Designing an antibody Fv against a RelE/ParE family toxin

How do you grip a helical surface where greasy side chains lie among acids and bases? A binder has to cover the hydrophobic patches while compensating any charge it pulls out of water. That is the problem posed by this target, a type II toxin-antitoxin system RelE/ParE family toxin from Alphaproteobacteria.

Target sequence: MRRIIWTDEAVGNLEAIVTYVSAFNPAAARRLADKLVKLADSLAEFSERGRDAGGGLREMTIVWPYILRYRVTSDTVFILRIRHGAREEEENR

Starting antibody Fv: VH: EVHLQQSGPELVKPGASVKMSCKTSGYTFTYYSMHWMKQSHGKSLEWIGGIYPGSGYITYNQKFKVRATLTVGRSSSTAYMDLRSLTSEDSAVYYCVRGGLSWLWYFPVWGAGTTVTVSS VL: DIVLTQSPGSLTVSLGQRATISCRASESLNDDGTDYLHWYQQKPGQSPKLLIYRASTLEFGIPARFNGSGSGTDFALTINPVEADDVATYFCQQDNGDSLTFGGGTKLEIK

Structure prediction before any mutation:
């Protein structure tokens, strides 16, 4: 099993996403945070379940519309970013 | 390395207030919740409340809501708890604890505790 | 508030044996497929240390001889094999998204 490490950027992405939801429904915010983290944690055992994103990176739609980008090493999975699909398109422009 | 540095022990009289601090280092202060726990000697833990330094959201255990105030200094990466109207039942060790990833309330990082003694 | 009842209150085992600590919740801790129950170790004079979160996920750096199991209202922490360093009090903790509570604790001793 690989260790899961969240970069500071990914942690900030998660906090921003969950805080946005919490303004409308705090209970939903917790459930969303847990779903995102649980699916990221699954990469410890199933590191290859995401799609190849080039440059040694992988991507996975974990809870629509959120996309998780990660990198796999021999003993570690690095969670690099979480984005709303529409926001990812804007940043890539 | 993540570290939570709590303020030193307090010896106070009944009816007084105490304000304790928890200075953080090794992580981005605004990305995680900070919580406070009470542990009386030989007993289990009680949750007092939690604060989200990034959003300013605060939640309290109803038992403590009227006597406890949680605040943060974002520029100093420090959390504070003010506990008022102390009685002998408030004699305990008080921990600051950092939550897991956003809004997840399991606690991987604990301070060493601040001992509060209320004596007449 | 959700009440967590731990049993036994204390447990004495021999080195190398299995220890099992129970935590029963007054209502289900399952929300949308996740059991929100966490386990801590507290050695005398020390702060609690997270062992297991979400019933069965081992915290990084915790030995694999610690294992969490159960769902709904019934949960267990198993230590196998028990080592001398495991002398401590063990607590379960729940969070329901609104508040959180701890069990009363179970002291583990070595004979």
């Amino acid at each position: 099993m690989r260790r899961i490490i969240w970069t500071d950027e990914a942690v900030g992405n998660l906090e921003a996403i969950v805080t946005y939801v919490s303004a409308f429904n705090p209970a939903a915010a917790r459930r969303l945070a847990d779903k995102l983290v649980k699916l990221a944690d699954s990469l410890a055992e199933f590191s290859e379940r995401g799609r190849d994103a080039g440059g040694g990176l992988r991507e996975m739609t974990i809870v629509w519309p959120y996309i998780l980008r990660y990198r796999v090493t021999s003993d570690t999975v690095f969670i690099l970013r979480i984005r709303h699909g529409a926001r990812e398109e804007e940043e890539n422009r | 390395e993540v570290h939570l540095q709590q303020s030193g022990p307090e010896l106070v009289k009944p009816g007084a207030s105490v304000k304790m601090s928890c200075k953080t280092s090794g992580y981005t202060f605004t990305y995680y919740s900070m919580h406070w726990m009470k542990q009386s000697h030989g007993k289990s833990l009680e949750w007092i409340g939690g604060i989200y330094p990034g959003s300013g959201y605060i939640t309290y255990n109803q038992k403590f809501k009227v006597r406890a105030t949680l605040t943060v200094g974002r520029s100093s990466s420090t959390a504070y708890m003010d506990l008022r109207s102390l009685t002998s039942e408030d004699s305990a060790v008080y921990y600051c604890v950092r939550g897991g990833l956003s809004w997840l309330w399991y606690f991987p990082v604990w301070g060493a505790g601040t001992t509060v003694t209320v004596s007449s | 508030d959700i009440v967590l009842t731990q049993s036994p209150g204390s447990l004495t085992v021999s080195l190398g044996q299995r220890a099992t600590i129970s935590c029963r919740a007054s209502e289900s801790l399952n929300d949308d497929g996740t059991d929100y129950l966490h386990w801590y170790q507290q050695k005398p004079g020390q702060s609690p240390k997270l062992l297991i979160y979400r019933a069965s996920t081992l915290e990084f750096g915790i030995p694999a001889r610690f294992n969490g199991s159960g769902s709904g209202t019934d949960f267990a922490l198993t230590i196998n094999p028990v080592e001398a360093d495991d002398v401590a009090t063990y607590f379960c903790q729940q969070d329901n998204g609104d508040s959180l509570t701890f069990g009363g604790g179970t002291k583990l001793e070595i004979k």

Every structure and binding outcome here is computed rather than measured. Binder residues carry a VH or VL label, unlabelled residues belong to the target, and numbering runs sequentially along each chain. Each round mutates the template, meaning the best design so far.

Round 1. Q: Is it true that VL G33A with VL D95H binds more poorly than the template? A: Yes, binding is predicted to weaken. Both positions keep their backbone hydrogen bonds, to K38 and R30 respectively, but VL H95 merely rests against R30 where aspartate makes a salt bridge. Either mutation could be responsible.

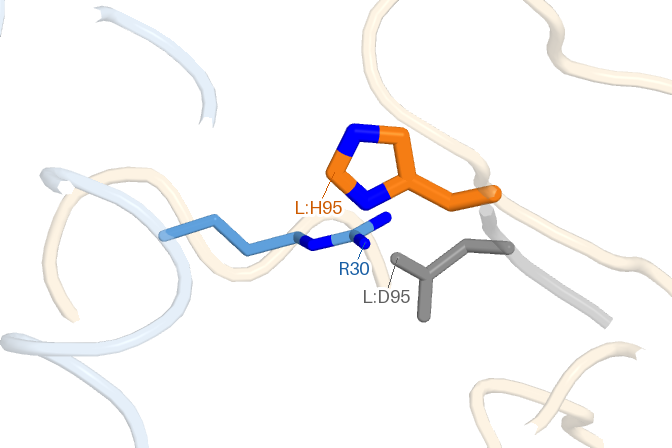
VL D95H beside R30, with the old side chain gray, the new one orange and the target blue. Dashes in these pictures mark polar contacts in a single prediction; the discussion ignores those that don't recur across predictions.

Round 2. Q: Imagine the template with VH S102I and VH W103L. How does its affinity compare? A: Predicted affinity is far lower. In the template's CDR-H3 loop, VH S102 hydrogen-bonds to E15 and VH W103 covers V18, S22 and P26. The variant cannot be placed reliably, so its contacts are unknown.

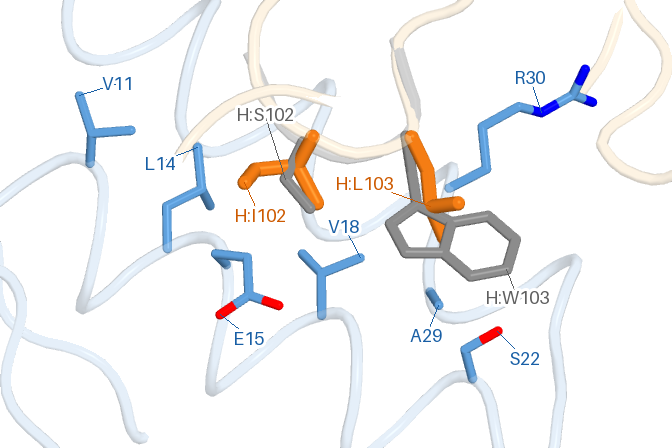
VH S102I and VH W103L near L14, E15, V18 and S22.

Round 3. Q: Up, down or flat: binding after VH L101F, VL D32Q, VL R54F and VL F60A? A: Down, in the model. VH F101 meets the same W6, V11, L14 and V37 as leucine. However, VL Q32 loses the salt bridge to K35, VL F54 loses those to D34 and D41, and VL A60 leaves R3. These losses may add up.

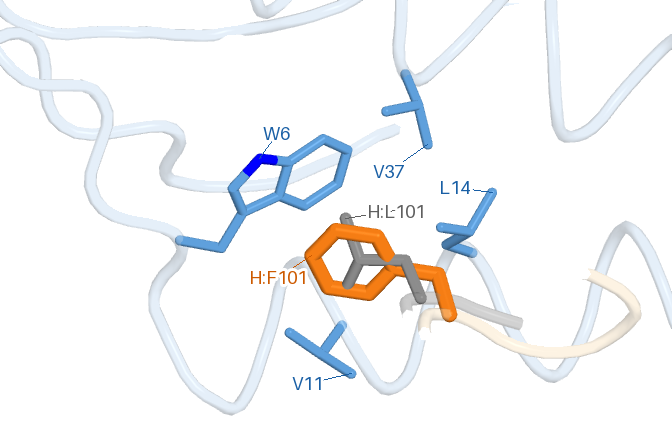
VH L101F among W6, V11, L14 and V37.

Round 4. Q: Would VH S102K with VL Y36E be preferred over the template? A: No, the template is predicted to bind far better, and the variant has no dependable placement. VL Y36 ordinarily hydrogen-bonds to D34, which might repel a glutamate, while lysine may be too large for the serine's spot beside L14.

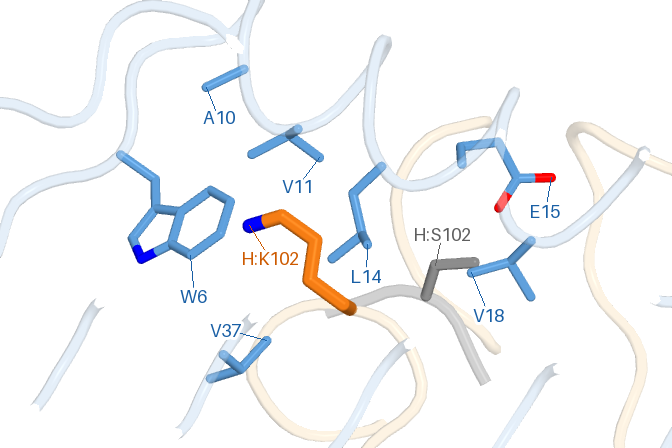
VH S102K near L14, E15 and V18.

Round 5. Q: Could VH S102V with VH W103P weaken the interaction? A: Yes, the predicted loss is large. VH V102 touches V18 but gives up the E15 hydrogen bond, and VH P103 exchanges S22 and P26 for R30 and A33. Distant contacts with D8 and R3 also vanish, suggesting that the whole binder shifts.

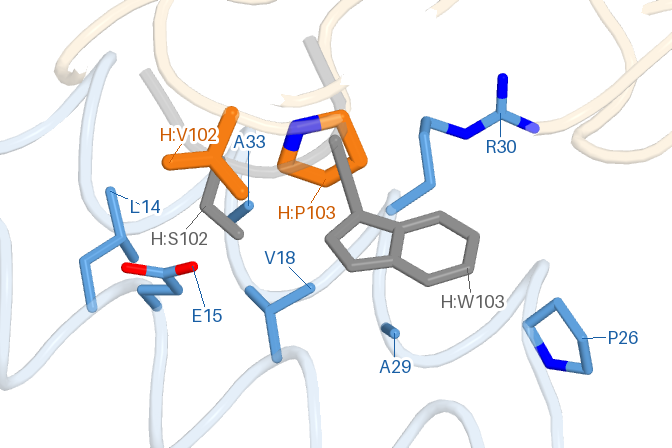
VH S102V and VH W103P with E15, V18, R30 and A33.

Round 6. Q: Does VH Y106S with VL G97S bind more poorly than the template? A: Yes, according to the prediction. Both original residues only graze the target. VL S97 gains a backbone hydrogen bond to R30, but VH S106 makes no lasting contact, VH S102 loses E15 and VH L104 loses A33. CDR-H3 may be less well seated.

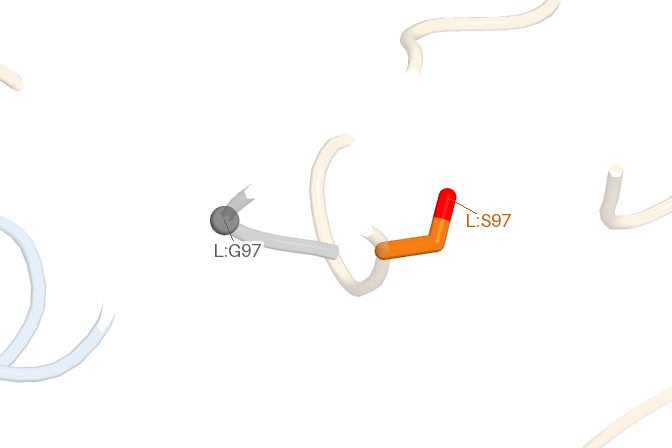
VL G97S, with the old binder laid onto the new pose and no target residue near enough to draw.

Round 7. Q: Suppose only VL Y36I and the framework mutation VL Y53F are made. How does affinity compare? A: Predicted affinity is roughly unchanged. VL I36 gives up R30 and D34, VL F53 loses a faint D41 contact, and the VL D31 salt bridge to R30 goes. New hydrogen bonds from VH W103 to E15 and R30 may compensate. The template stays.

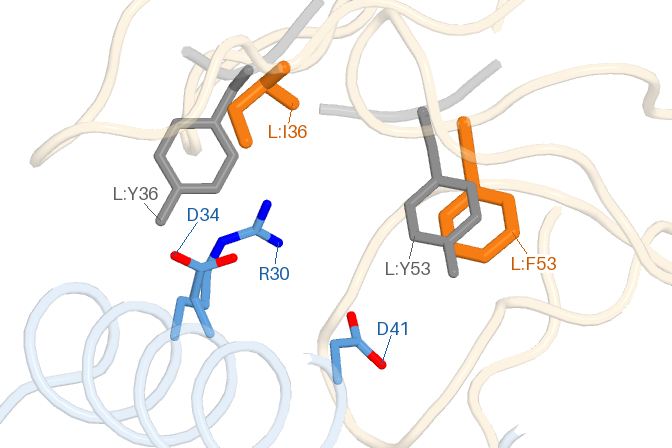
VL Y36I and VL Y53F with R30, D34 and D41.

Round 8. Q: Up, down or flat after VH W103T, VL D32S, VL D95E and VL G97E? A: Sharply down, as computed. The mutations remove the ring over V18 and the acid facing K35, and rearrange the charge near R30. With no trustworthy pose, the cause remains open.

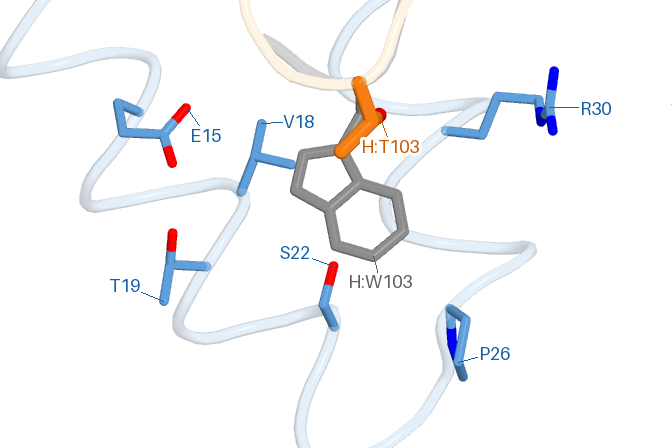
VH W103T near V18, S22 and P26.

Round 9. Q: Would VH Y52V, VH S102I, VH W103L and VL G97D beat the template? A: No, modelled binding is far weaker. VH V52 still skims E15, VH L103 holds V18, and VL D97 adds a backbone hydrogen bond to R30. But VH I102 loses the E15 hydrogen bond, and CDR-H1 contacts around D8, V11 and G12 rearrange. Bulk at VH 102 may displace the binder.

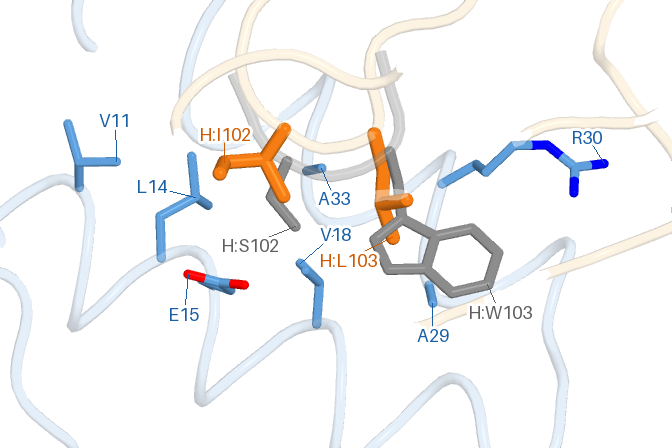
VH S102I and VH W103L with L14, E15, V18, A29 and R30.

Round 10. Q: Could VL T34S with VL G97L weaken the interaction? A: Unlikely; it is predicted to strengthen it. VL S34 preserves the hydrogen bonds to D34 and K38, while VL L97 lies against P26, A27 and R30, where glycine hardly reaches. The added packing is a plausible cause, though it is not tested alone. Both mutations enter the template.

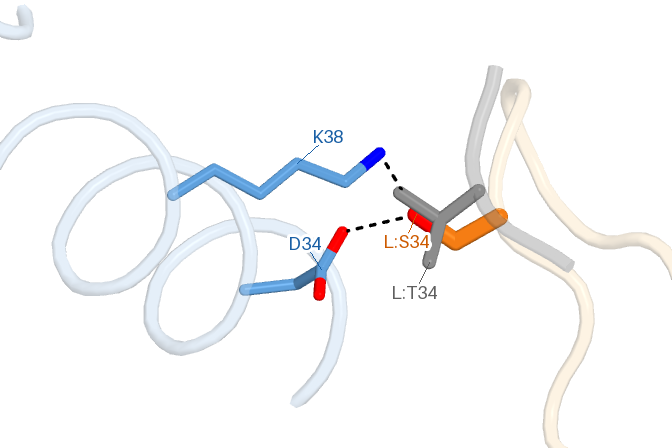
VL T34S beside D34 and K38.

Round 11. Q: Is binding poorer with VL Y36M and VL R54N? A: No, predicted binding is comparable. VL M36 only brushes R30, which tyrosine packs against, and VL N54 gives up the salt bridges to D34 and D41. Those bridges may be worth little once the cost of shedding water is paid. Neither mutation is kept.

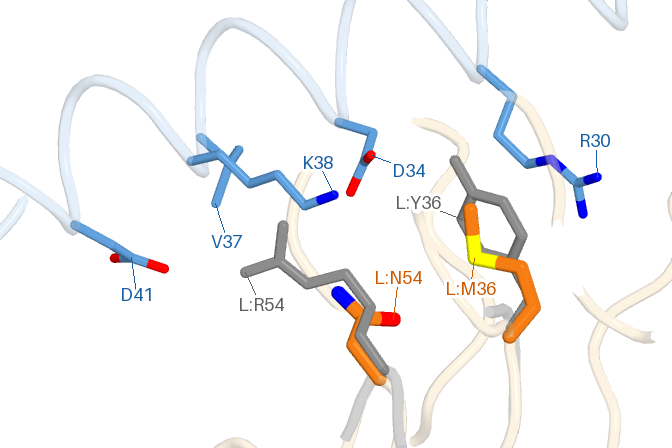
VL Y36M and VL R54N with R30, D34, K38 and D41.

Round 12. Q: Picture the template with VH Y52T and VH L101K. What happens to affinity? A: It is predicted to rise. VH T52 draws back from E15, and VH K101 keeps W6, L14 and V37 but loses V11. Lysine's hydrocarbon stem can pack somewhat like leucine, yet the contacts do not explain the gain. Both mutations carry forward.

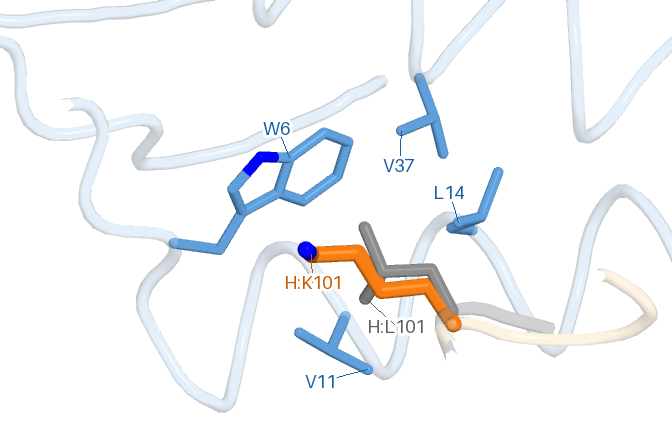
VH L101K among W6, V11, L14 and V37.

Round 13. Q: Up, down or flat after VH Y31F, VH S102G, VH W103L and VL D95I? A: Up, in the prediction, and all four join the template. VH F31 keeps D8, V11 and G12. VH G102 drops the E15 hydrogen bond, while VH L103 covers E15 and V18, leaving S22 and P26. VL I95 retains the backbone hydrogen bond to R30 without the salt bridge. Glycine may let the loop settle differently, but no single mutation can claim the gain.

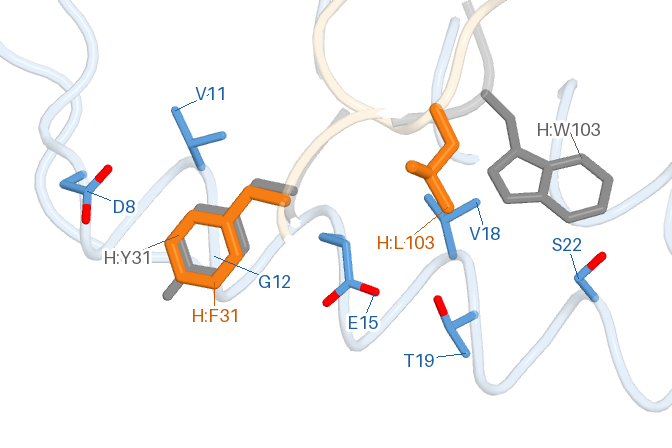
VH Y31F and VH W103L with D8, V11, G12, E15 and V18.

Round 14. Q: Would VH F31Y, VH K101I, VH G102I and VL L97F be preferred? A: No, the template is expected to bind far better. VH Y31 loses V11, and VH I101 moves from W6 and V11 to L14 and V37. VH I102 adds no firm contact, its neighbor VH L103 loses E15, and VL F97 keeps P26 and A27. A disturbed CDR-H3 is one possible explanation.

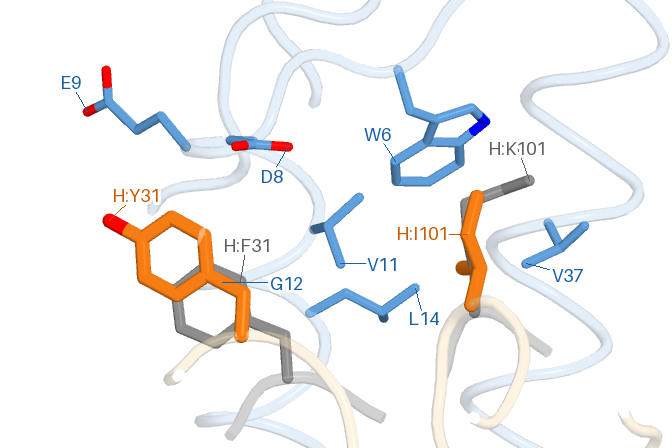
VH F31Y and VH K101I with W6, D8, V11, L14 and V37.

Round 15. Q: Could VL G33Y, VL S34D, VL Y53R and VL R54Q weaken binding? A: Yes, severely in the model, which finds no convincing pose. In the template, VL S34 and VL R54 both engage the target's D34. Adding an acid there while removing that arginine could create repulsion.

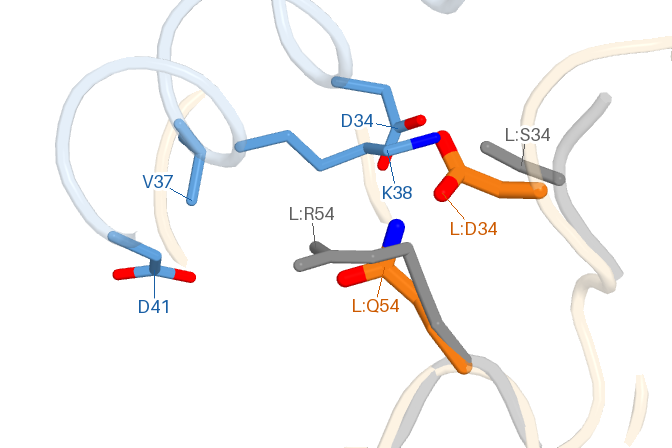
VL S34D and VL R54Q, laid onto the earlier design's pose, near target D34, K38 and D41.

Round 16. Q: Imagine only VH G102S and VL L97F. How does affinity compare? A: Computed affinity is far lower. Serine regains L14, V18 and the E15 hydrogen bond, but VH L103 swings from E15 toward A29 and R30. VL F97 keeps P26 and loses A27. Either mutation may be at fault, and a restored hydrogen bond evidently guarantees nothing.

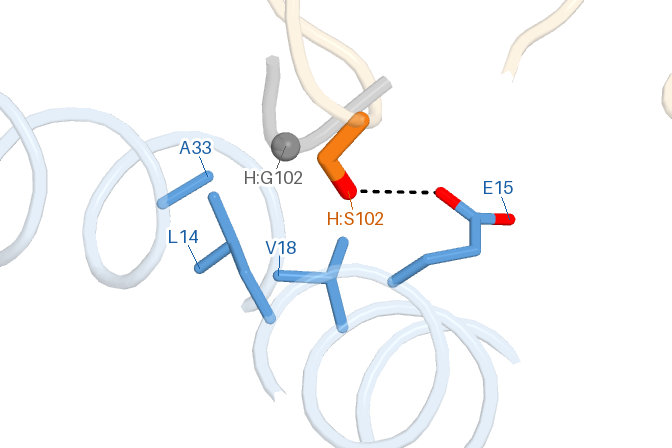
VH G102S with L14, E15, V18 and A33.

Round 17. Q: Up, down or flat after VH T28E, VH F31E, VH L103T and VL S34R? A: Far down, by prediction, with no reliable structure to inspect. Judging from the template, both glutamates would face acidic D8 and the arginine would approach K38, so like charges may repel. Threonine also offers V18 less hydrophobic surface.

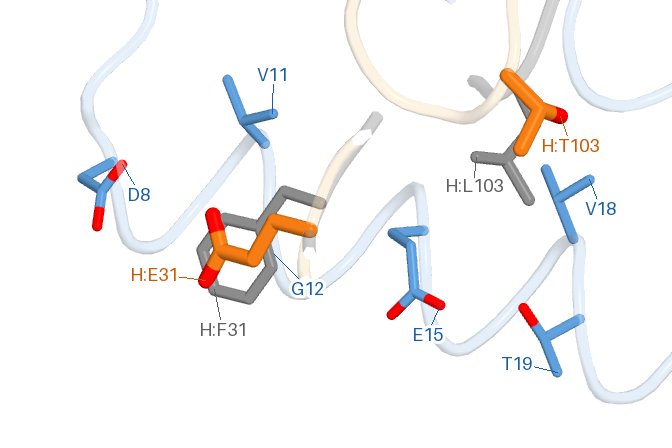
VH F31E and VH L103T, laid onto the earlier design's pose, near D8, V11, E15 and V18.

Round 18. Q: Would VL D31H with VL L97F engage the target better? A: No, predicted binding is far weaker. VL H31 loses the salt bridges to R30 and R31, and VL F97 trades P26 for a backbone hydrogen bond to R30. VL Y36 and VL I95 also release R30, suggesting a looser hold around that arginine.

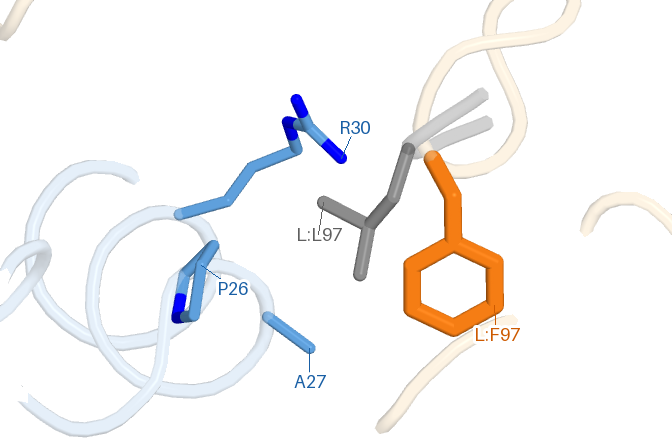
VL L97F beside P26, A27 and R30.

The best design overall comes from round 13. It carries VH Y31F, Y52T, L101K, S102G and W103L, plus VL T34S, D95I and G97L. Its interface is confidently modelled, and it is predicted to bind far better than the starting Fv.

Final sequence: VH: EVHLQQSGPELVKPGASVKMSCKTSGYTFTFYSMHWMKQSHGKSLEWIGGITPGSGYITYNQKFKVRATLTVGRSSSTAYMDLRSLTSEDSAVYYCVRGGKGLLWYFPVWGAGTTVTVSS VL: DIVLTQSPGSLTVSLGQRATISCRASESLNDDGSDYLHWYQQKPGQSPKLLIYRASTLEFGIPARFNGSGSGTDFALTINPVEADDVATYFCQQINLDSLTFGGGTKLEIK

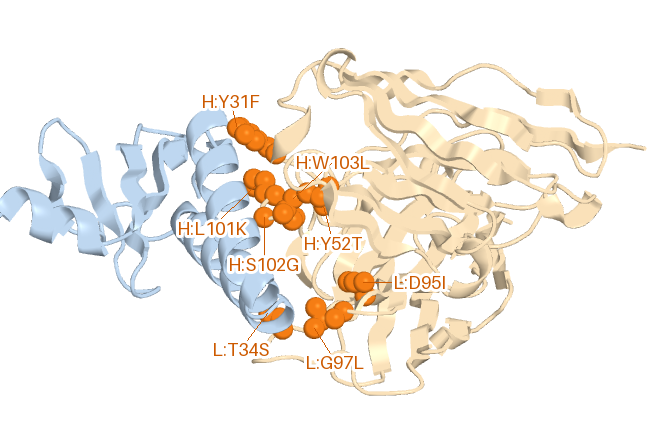
The final complex, with the target pale blue, the binder pale orange and the side chains that differ from the start as orange spheres.

So what does this target want? From VH, the predictions favor packing: an aromatic at VH 31 over D8, V11 and G12, a long hydrocarbon stem such as lysine's at VH 101 against W6, and glycine at VH 102 followed by a leucine covering E15 and V18. From VL, they favor acids at VL 31 and VL 32 facing R30, R31 and K35, a small hydroxyl at VL 34 for D34 and K38, and leucine at VL 97 on P26 and A27. The tyrosine at VL 36 and the salt bridges from VL 54 and VL 95 appear negotiable.

These preferences are inferred from grouped mutations. With that caution, the predictions argue against anything larger than serine at VH 102, phenylalanine at VL 97, and new acids facing D8 or D34.